# Designing a minibinder against an Aphanomyces PH domain protein

The target is a PH domain-containing protein from Aphanomyces.

Target sequence: MSIINLDDNVKQGVLYKRGAGGFLKRKNWKRRYFQLNDGELRYYDTTSGVQKGVVRLSTNDFVEIMPRDCYKTGTSASTEWRLAVNTPSRRFFLSASTEYDMYQWADAITRALPASRRILYQMH

Starting binder sequence: EEHFILLFALLLRKNRGDDHRVDIEISDDDITIRFLDLSRPPREIITSAERYFKIISQDGDTITLRPGKSARELLLQ

Here is the predicted structure of the unmutated complex.
């Protein structure tokens, strides 16, 4: 078995992240490579590998499984398996490839929180 | 390291038929679940949980579980 970034990354893989949009711009789901490590959720362009951003997990952040206010738009390749990462200043929507992967990401992100490890979960 | 949320989510899926809104808190050894729309956890959830988890406490709408030896069997369902 190869030890590739296991000590450095709690979880990694592809997620769709909903773009911020802008004036006259549609909020679209974007395919990103995510790495969770050392309390940070970093994401990268899947083709170029350029880092596109980071979510520094902090006290009072929490994960939501299947958030009710997160609609799939158009015919994007994102799935129904939705997560929200909530910070005091921003609400990030993510889409996992499978239901199982959604639960695994929710667990991993929540365990990386520095204090209270809380999830809001709603089963349909 | 156990994936407590995954295990509990699979337990809820095993008991399909009712919608559940829960607030979940994870400690080092335990998972605490508060059922947001109910006065106490559904009986069928408690019965199913006893197979895969040890019930540490149960108080009102809240139940605290510790994964037992059989908890990983949920992953095979």
């Amino acid at each position: 078995m190869s030890i590739i970034n296991l000590d450095d990354n709690v979880k990694q893989g592809v997620l769709y992240k909903r773009g911020a949009g802008g004036f006259l711009k549609r909020k679209n789901w974007k395919r990103r490579y995510f790495q969770l490590n050392d309390g940070e959720l970093r994401y990268y362009d899947t083709t170029s590998g350029v880092q596109k951003g980071v979510v520094r997990l902090s006290t009072n952040d929490f994960v939501e499984i299947m958030p009710r206010d997160c609609y799939k738009t158009g015919t994007s390749a994102s799935t129904e398996w939705r997560l929200a990462v909530n910070t005091p200043s921003r609400r990030f929507f993510l889409s996992a490839s499978t239901e199982y992967d959604m639960y695994q990401w929710a667990d991993a992100i929540t365990r990386a929180l520095p204090a209270s490890r809380r999830i809001l979960y709603q089963m349909h | 390291e156990e994936h407590f949320i995954l295990l509990f989510a699979l337990l809820l899926r095993k008991n399909r038929g009712d919608d559940h809104r829960v607030d979940i808190e994870i400690s080092d050894d335990d998972i605490t679940i508060r059922f947001l729309d109910l006065s106490r956890p559904p009986r069928e959830i408690i019965t199913s949980a006893e197979r895969y988890f040890k019930i540490i406490s149960q108080d009102g709408d809240t139940i605290t579980l510790r994964p037992g030896k059989s908890a990983r069997e949920l992953l095979l369902q």

Nothing here was measured: all structures and effects on binding are model predictions.

## I5V/I24H

Q: Binder Ile5, in the first helix, packs against target Asp107, Thr110 and Ile119. Ile24, in the first strand, pairs backbones with target Ile119 and packs against it. How does I5V/I24H compare with its parent, the starting design?

A: It ranks far lower, with no reliable binding pose. Shrinking one side chain and making the other polar probably weakens the packing around Ile119, though neither mutation is isolated.

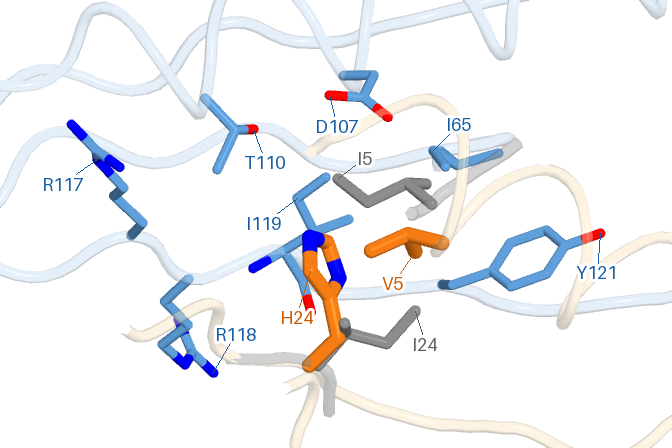
I5V/I24H overlaid on the parent's pose near target Asp107, Thr110 and Ile119, with old side chains gray, new ones orange and target residues blue. Dashes in these pictures mark polar contacts in a single prediction; some don't hold up in repeat predictions, and the text doesn't count them.

## R13H

Q: Arg13, in the binder's first helix, forms a salt bridge with target Glu99. What does R13H do?

A: It is predicted to impair binding, and its placement becomes uncertain. Histidine is shorter and mostly uncharged, so it likely cannot maintain the bridge.

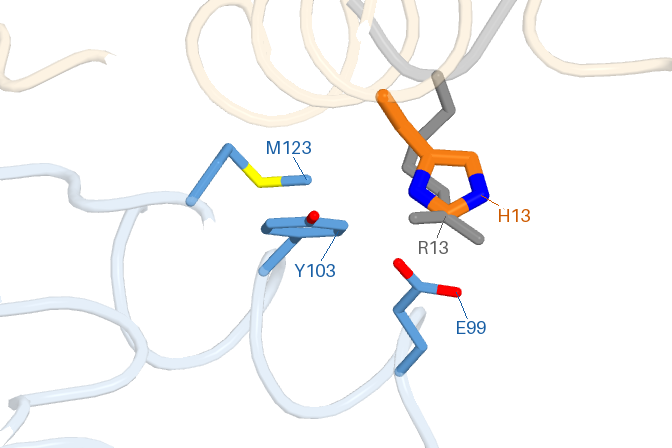
R13H with target Glu99, Tyr103 and Met123.

## R21T

Q: Binder loop residue Arg21 rests against target Gln122, close to the like-charged Arg68. How does R21T fare?

A: It ranks about level with the parent and is not kept. Thr21 touches target Leu120 instead, and any relief from charge repulsion may be offset by lost packing.

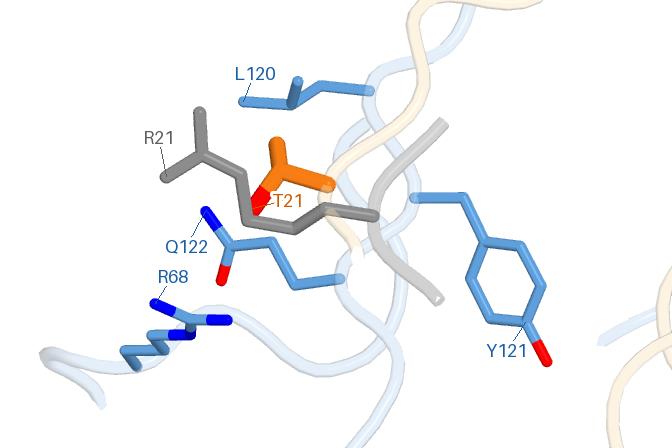
R21T with target Arg68, Leu120 and Gln122.

## R13Q/L36P

Q: Binder Arg13 pairs with target Glu99, while loop residue Leu36 only grazes target Leu120. What is expected of R13Q/L36P?

A: The variant underperforms in silico, without a dependable pose. Neutral glutamine cannot form a salt bridge, a plausible cause, although the proline may contribute.

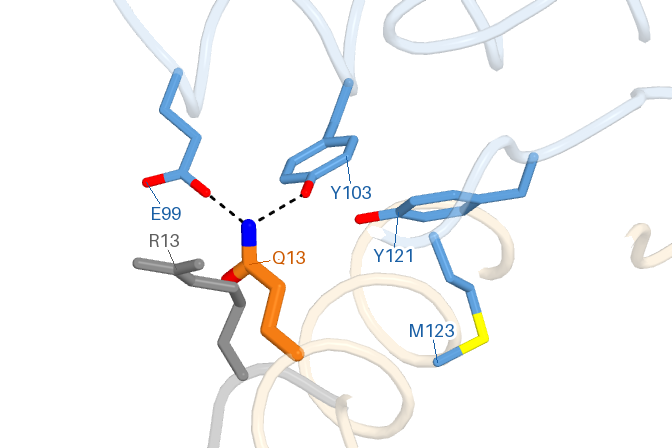
R13Q with target Glu99 and Tyr103.

## E25D

Q: Glu25, in the binder's first strand, lightly brushes target Ser116 and Arg117. What follows from shortening it with E25D?

A: The calculation disfavors it. Asp25 just reaches target Arg118, and binder His3 loses contact with Asp107. These small shifts offer no clear explanation.

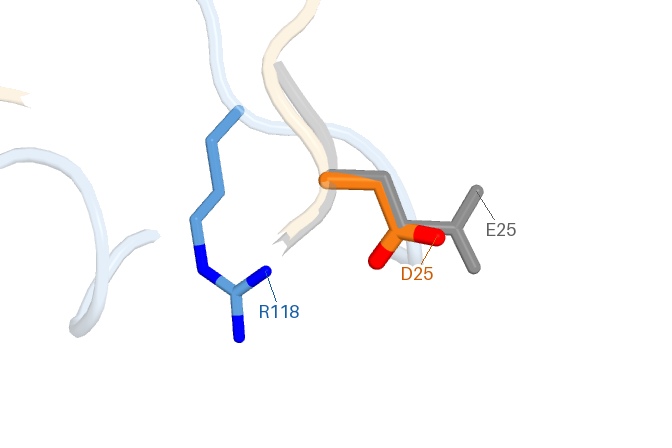
E25D beside target Arg118, with the parent overlaid on the variant's pose.

## E1Q/R13E

Q: The binder's N-terminal Glu1 forms a salt bridge with target Arg111, as Arg13 does with Glu99. How does E1Q/R13E rank?

A: Lower, and the model cannot place it with confidence. Both charge pairs are removed, and Glu13 would probably repel Glu99. All three replacements of Arg13 point toward a need for positive charge, though only R13H stands alone.

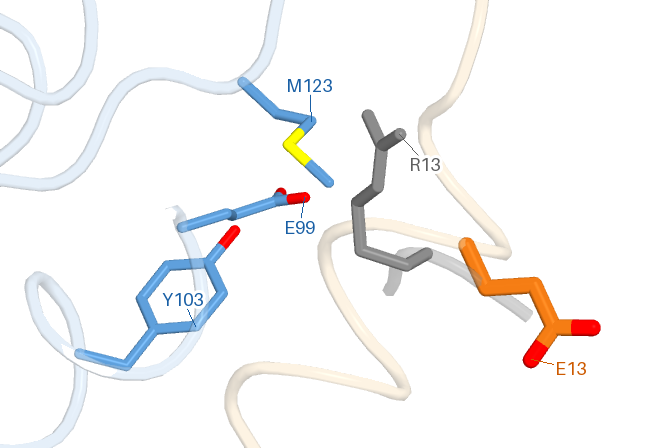
R13E overlaid on the parent's pose near target Glu99 and Tyr103.

## L6Q

Q: Leu6, in the binder's first helix, lies against target Tyr100 and Tyr103. What is the effect of L6Q?

A: It is expected to hurt greatly, and no convincing pose emerges. A polar amide is probably a poor substitute for leucine against these aromatic rings.

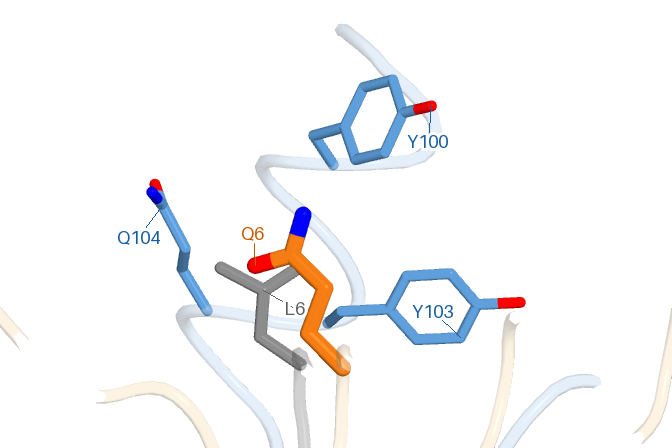
L6Q with target Tyr100, Tyr103 and Gln104.

## A9L/L76F

Q: Ala9, in the binder's first helix, touches target Tyr103 and Tyr121. Leu76, in the third helix, has no consistent target contact. How does A9L/L76F compare?

A: It outperforms the parent in silico by a wide margin and becomes the new parent. Leu9 keeps both tyrosine contacts and also reaches target Ile65, apparently filling hydrophobic space that alanine left empty. Nearby, binder His3 gains a hydrogen bond to Arg111, while Ile5 trades Ile119 for Arg111. Phe76 makes no lasting contact, so Leu9 is the likelier cause, but the mutations are not tested separately.

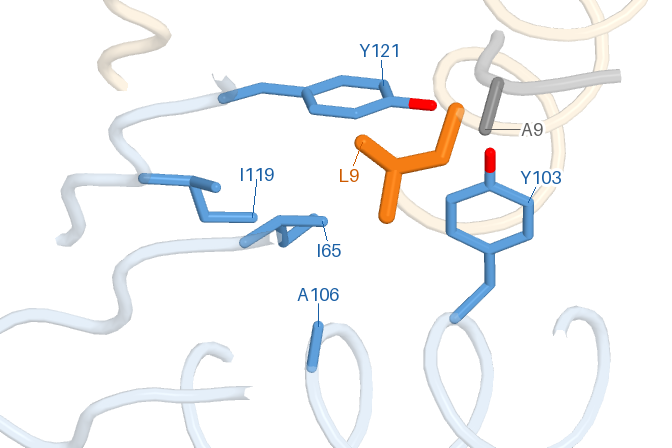
A9L with target Ile65, Tyr103 and Tyr121.

## L6M

Q: Binder Leu6 now packs against target Tyr103, Gln104 and Asp107, with a backbone hydrogen bond to Asp107. What happens with L6M?

A: The variant ranks lower. Met6 touches the same residues but lacks the hydrogen bond, and the His3–Arg111 and Ile5–Thr110 contacts to the target disappear. Together with L6Q, this suggests that leucine's branched shape matters as well as its hydrophobicity.

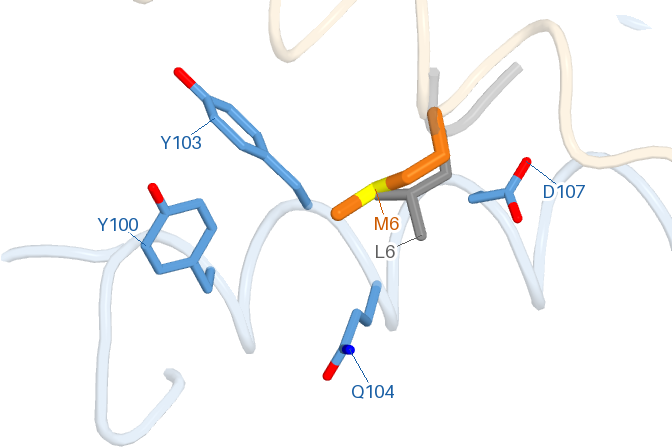
L6M with target Tyr103, Gln104 and Asp107.

## E25D

Q: In the A9L/L76F parent, the binder strand's Glu25 skims target Arg117 and Arg118. What does E25D do in this setting?

A: It is predicted to improve binding and is carried forward. Asp25 has only a faint contact with Arg117, while binder Arg21 gains a hydrogen bond to Gln122 and Ile5 leaves Arg111. Since the same mutation was disfavored earlier, the effect probably depends on the surrounding design.

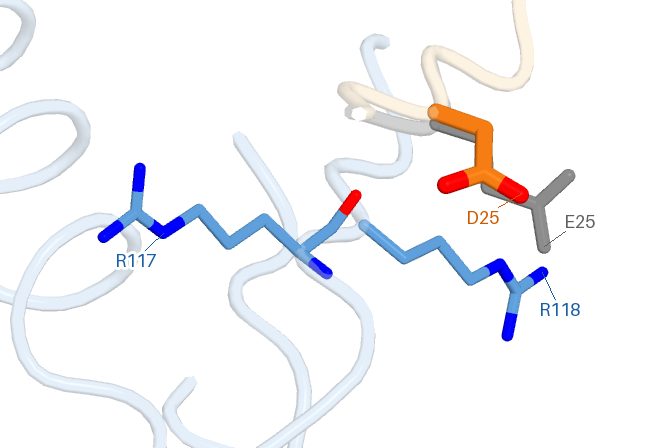
E25D with target Arg117 and Arg118.

## R21T/P41V

Q: Binder Arg21 now touches target Arg68 and hydrogen-bonds to Gln122. Pro41, in a binder loop, makes no regular target contact. How does R21T/P41V fare?

A: The calculation strongly disfavors it. Thr21 shifts to target Leu120, binder Ile24 stops packing on Ile119, and Val41 gains no steady contact. R21T was neutral earlier, so losing the proline may disturb the binder's own shape.

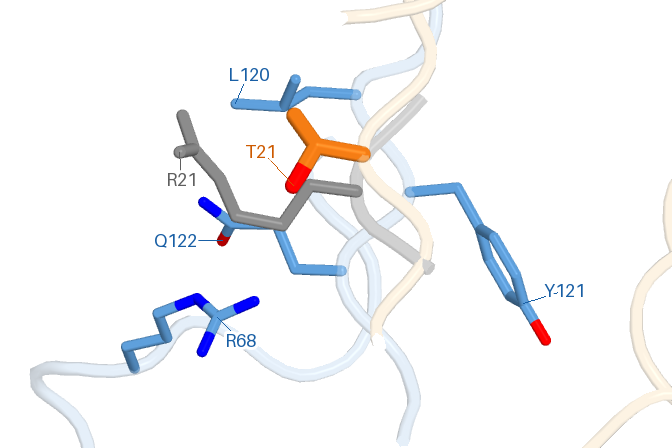
R21T with target Arg68, Leu120 and Gln122.

## L9I

Q: Binder Leu9 sits against target Ile65, Tyr103 and Tyr121. What is expected of its isomer in L9I?

A: A much lower ranking. Ile9 touches the same three residues, but the binder loses its Ile5–Asp107, Leu6–Gln104 and Arg21–Gln122 contacts. Isoleucine branches closer to the backbone, which may change how the helix seats.

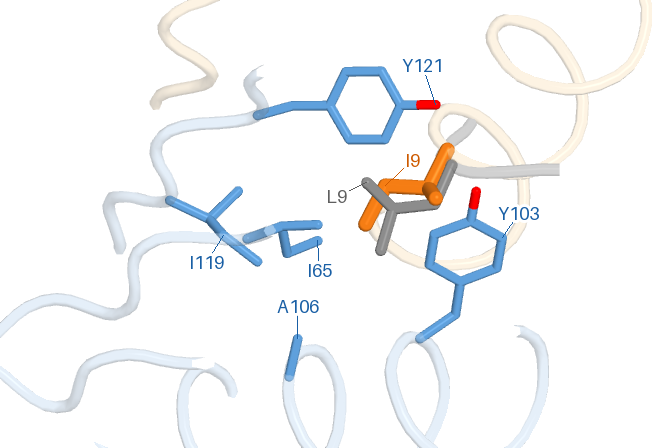
L9I with target Ile65, Tyr103 and Tyr121.

## R21T

Q: Binder Arg21 contacts target Arg68 and Gln122. What does R21T do alone in the current parent?

A: The calculation sees little difference, so the parent stays. Thr21 meets target Leu120, and new Ile5–Arg111, Leu9–Ile119 and His20–Met123 packing may compensate for the lost hydrogen bond. This implicates P41V, alone or in combination, in the double mutant's drop.

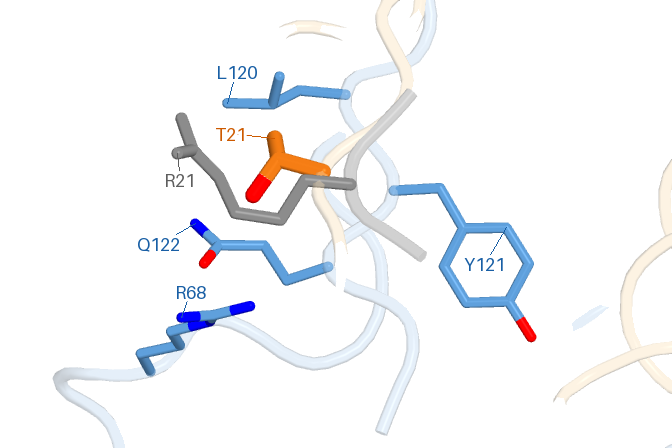
R21T with target Arg68, Leu120 and Gln122.

## N15H

Q: Asn15, late in the binder's first helix, has no stable contact with the target. How does N15H rank?

A: About the same, and it is not adopted. His15 also stays clear of the interface. Binder Arg21 loses its hydrogen bond to Gln122, another sign that this bond is dispensable.

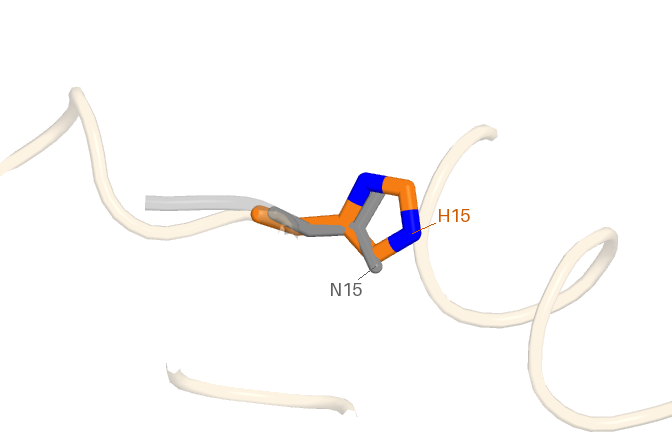
N15H, with no target residue close enough to be drawn.

## L9H/R21N

Q: Binder Leu9 contacts target Ile65, Tyr103 and Tyr121, and Arg21 contacts Arg68 and Gln122. What follows from L9H/R21N?

A: The pair is predicted to impair binding severely and yields no trustworthy pose. Position 21 tolerates threonine, so the likelier cause is polar histidine in the hydrophobic site, though Asn21 may contribute.

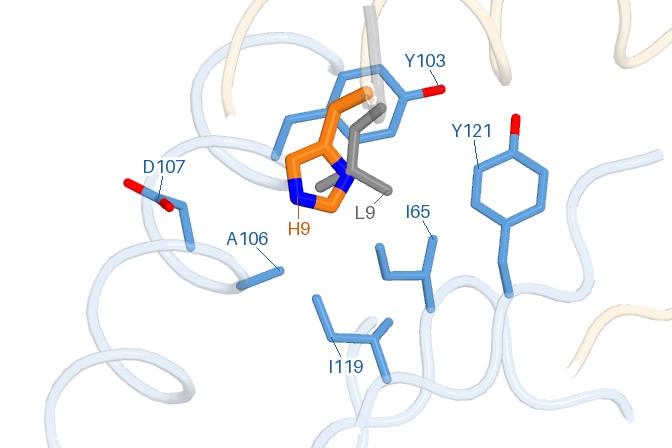
L9H overlaid on the parent's pose near target Ile65, Tyr103 and Tyr121.

## I24D

Q: Binder Ile24 meets target Ile119 through both backbone hydrogen bonding and side-chain packing. What does I24D do?

A: It underperforms badly in silico, leaving the pose unresolved. Aspartate probably buries a charge against a nonpolar neighbor, and it is also a poor strand former. The I5V/I24H result fits the same preference for a hydrophobic residue here.

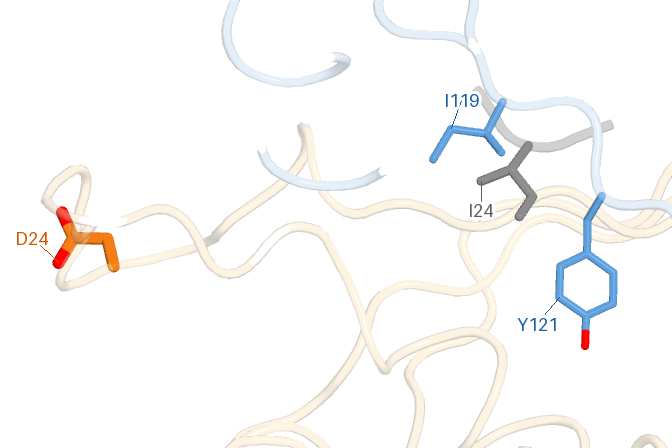
I24D overlaid on the parent's pose near target Ile119 and Tyr121.

## I5E

Q: Binder Ile5 packs against target Asp107 and Thr110. How does I5E compare?

A: It is heavily disfavored by the calculation, which finds no secure pose. Glutamate likely sacrifices nonpolar packing while bringing a negative charge close to Asp107.

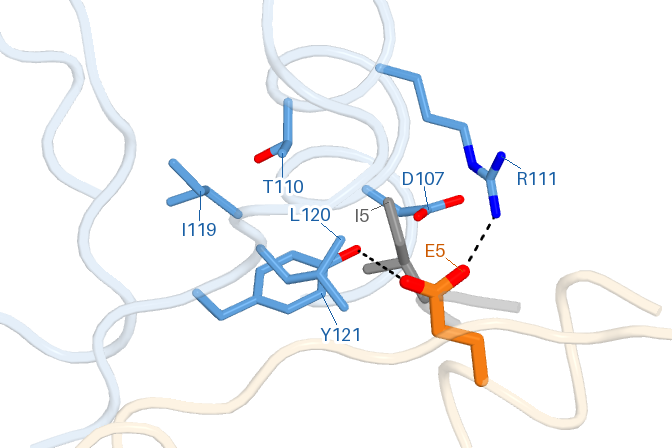
I5E overlaid on the parent's pose near target Asp107, Thr110 and Arg111.

## The final design

The best design carries A9L/E25D/L76F. It ranks far above the starting binder and has a confidently predicted interface.

Final binder sequence: EEHFILLFLLLLRKNRGDDHRVDIDISDDDITIRFLDLSRPPREIITSAERYFKIISQDGDTITLRPGKSARELLFQ

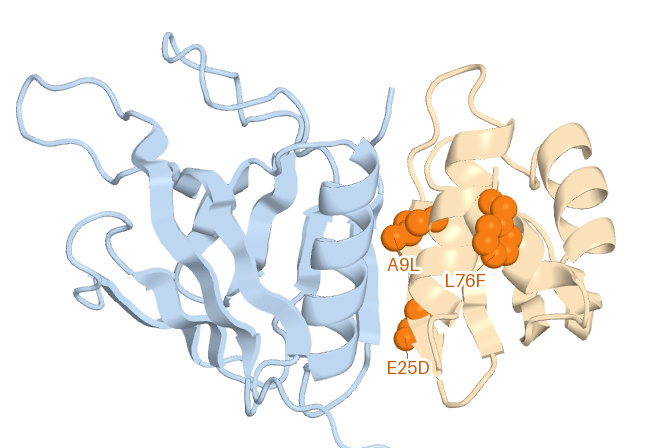
The final complex, with the target pale blue, the binder pale orange and the side chains that differ from the start as orange spheres.

## What this target wants from a binder

The predictions favor a binder helix lying along the target's Glu99–Arg111 helix, beside a strand that pairs with the target's Arg117–Met123 stretch.

On the binder helix, they favor isoleucine at 5 against Asp107 and Thr110, leucine at 6 against Tyr103, and leucine at 9 among Ile65, Tyr103 and Tyr121. Arginine is preferred at 13, opposite Glu99. In the final model, binder Arg16 also pairs with Glu99, and Leu10 and Leu12 cover target tyrosines, but these positions were not varied.

Binder residues 20, 22, 24 and 26 supply the backbone pairing, with hydrophobic Ile24 favored against target Ile119. Binder Asp23 adds a salt bridge to Arg118. Positions 15 and 21 tolerate histidine and threonine respectively, while the preference at 25 depends on context.

The calculations argue against polar or charged residues at binder positions 5, 6, 9 and 24, against removing the positive charge at 13 and, less certainly, against replacing Pro41. Even conservative swaps such as L6M and L9I are predicted to weaken binding, so side-chain shape appears to matter alongside hydrophobicity.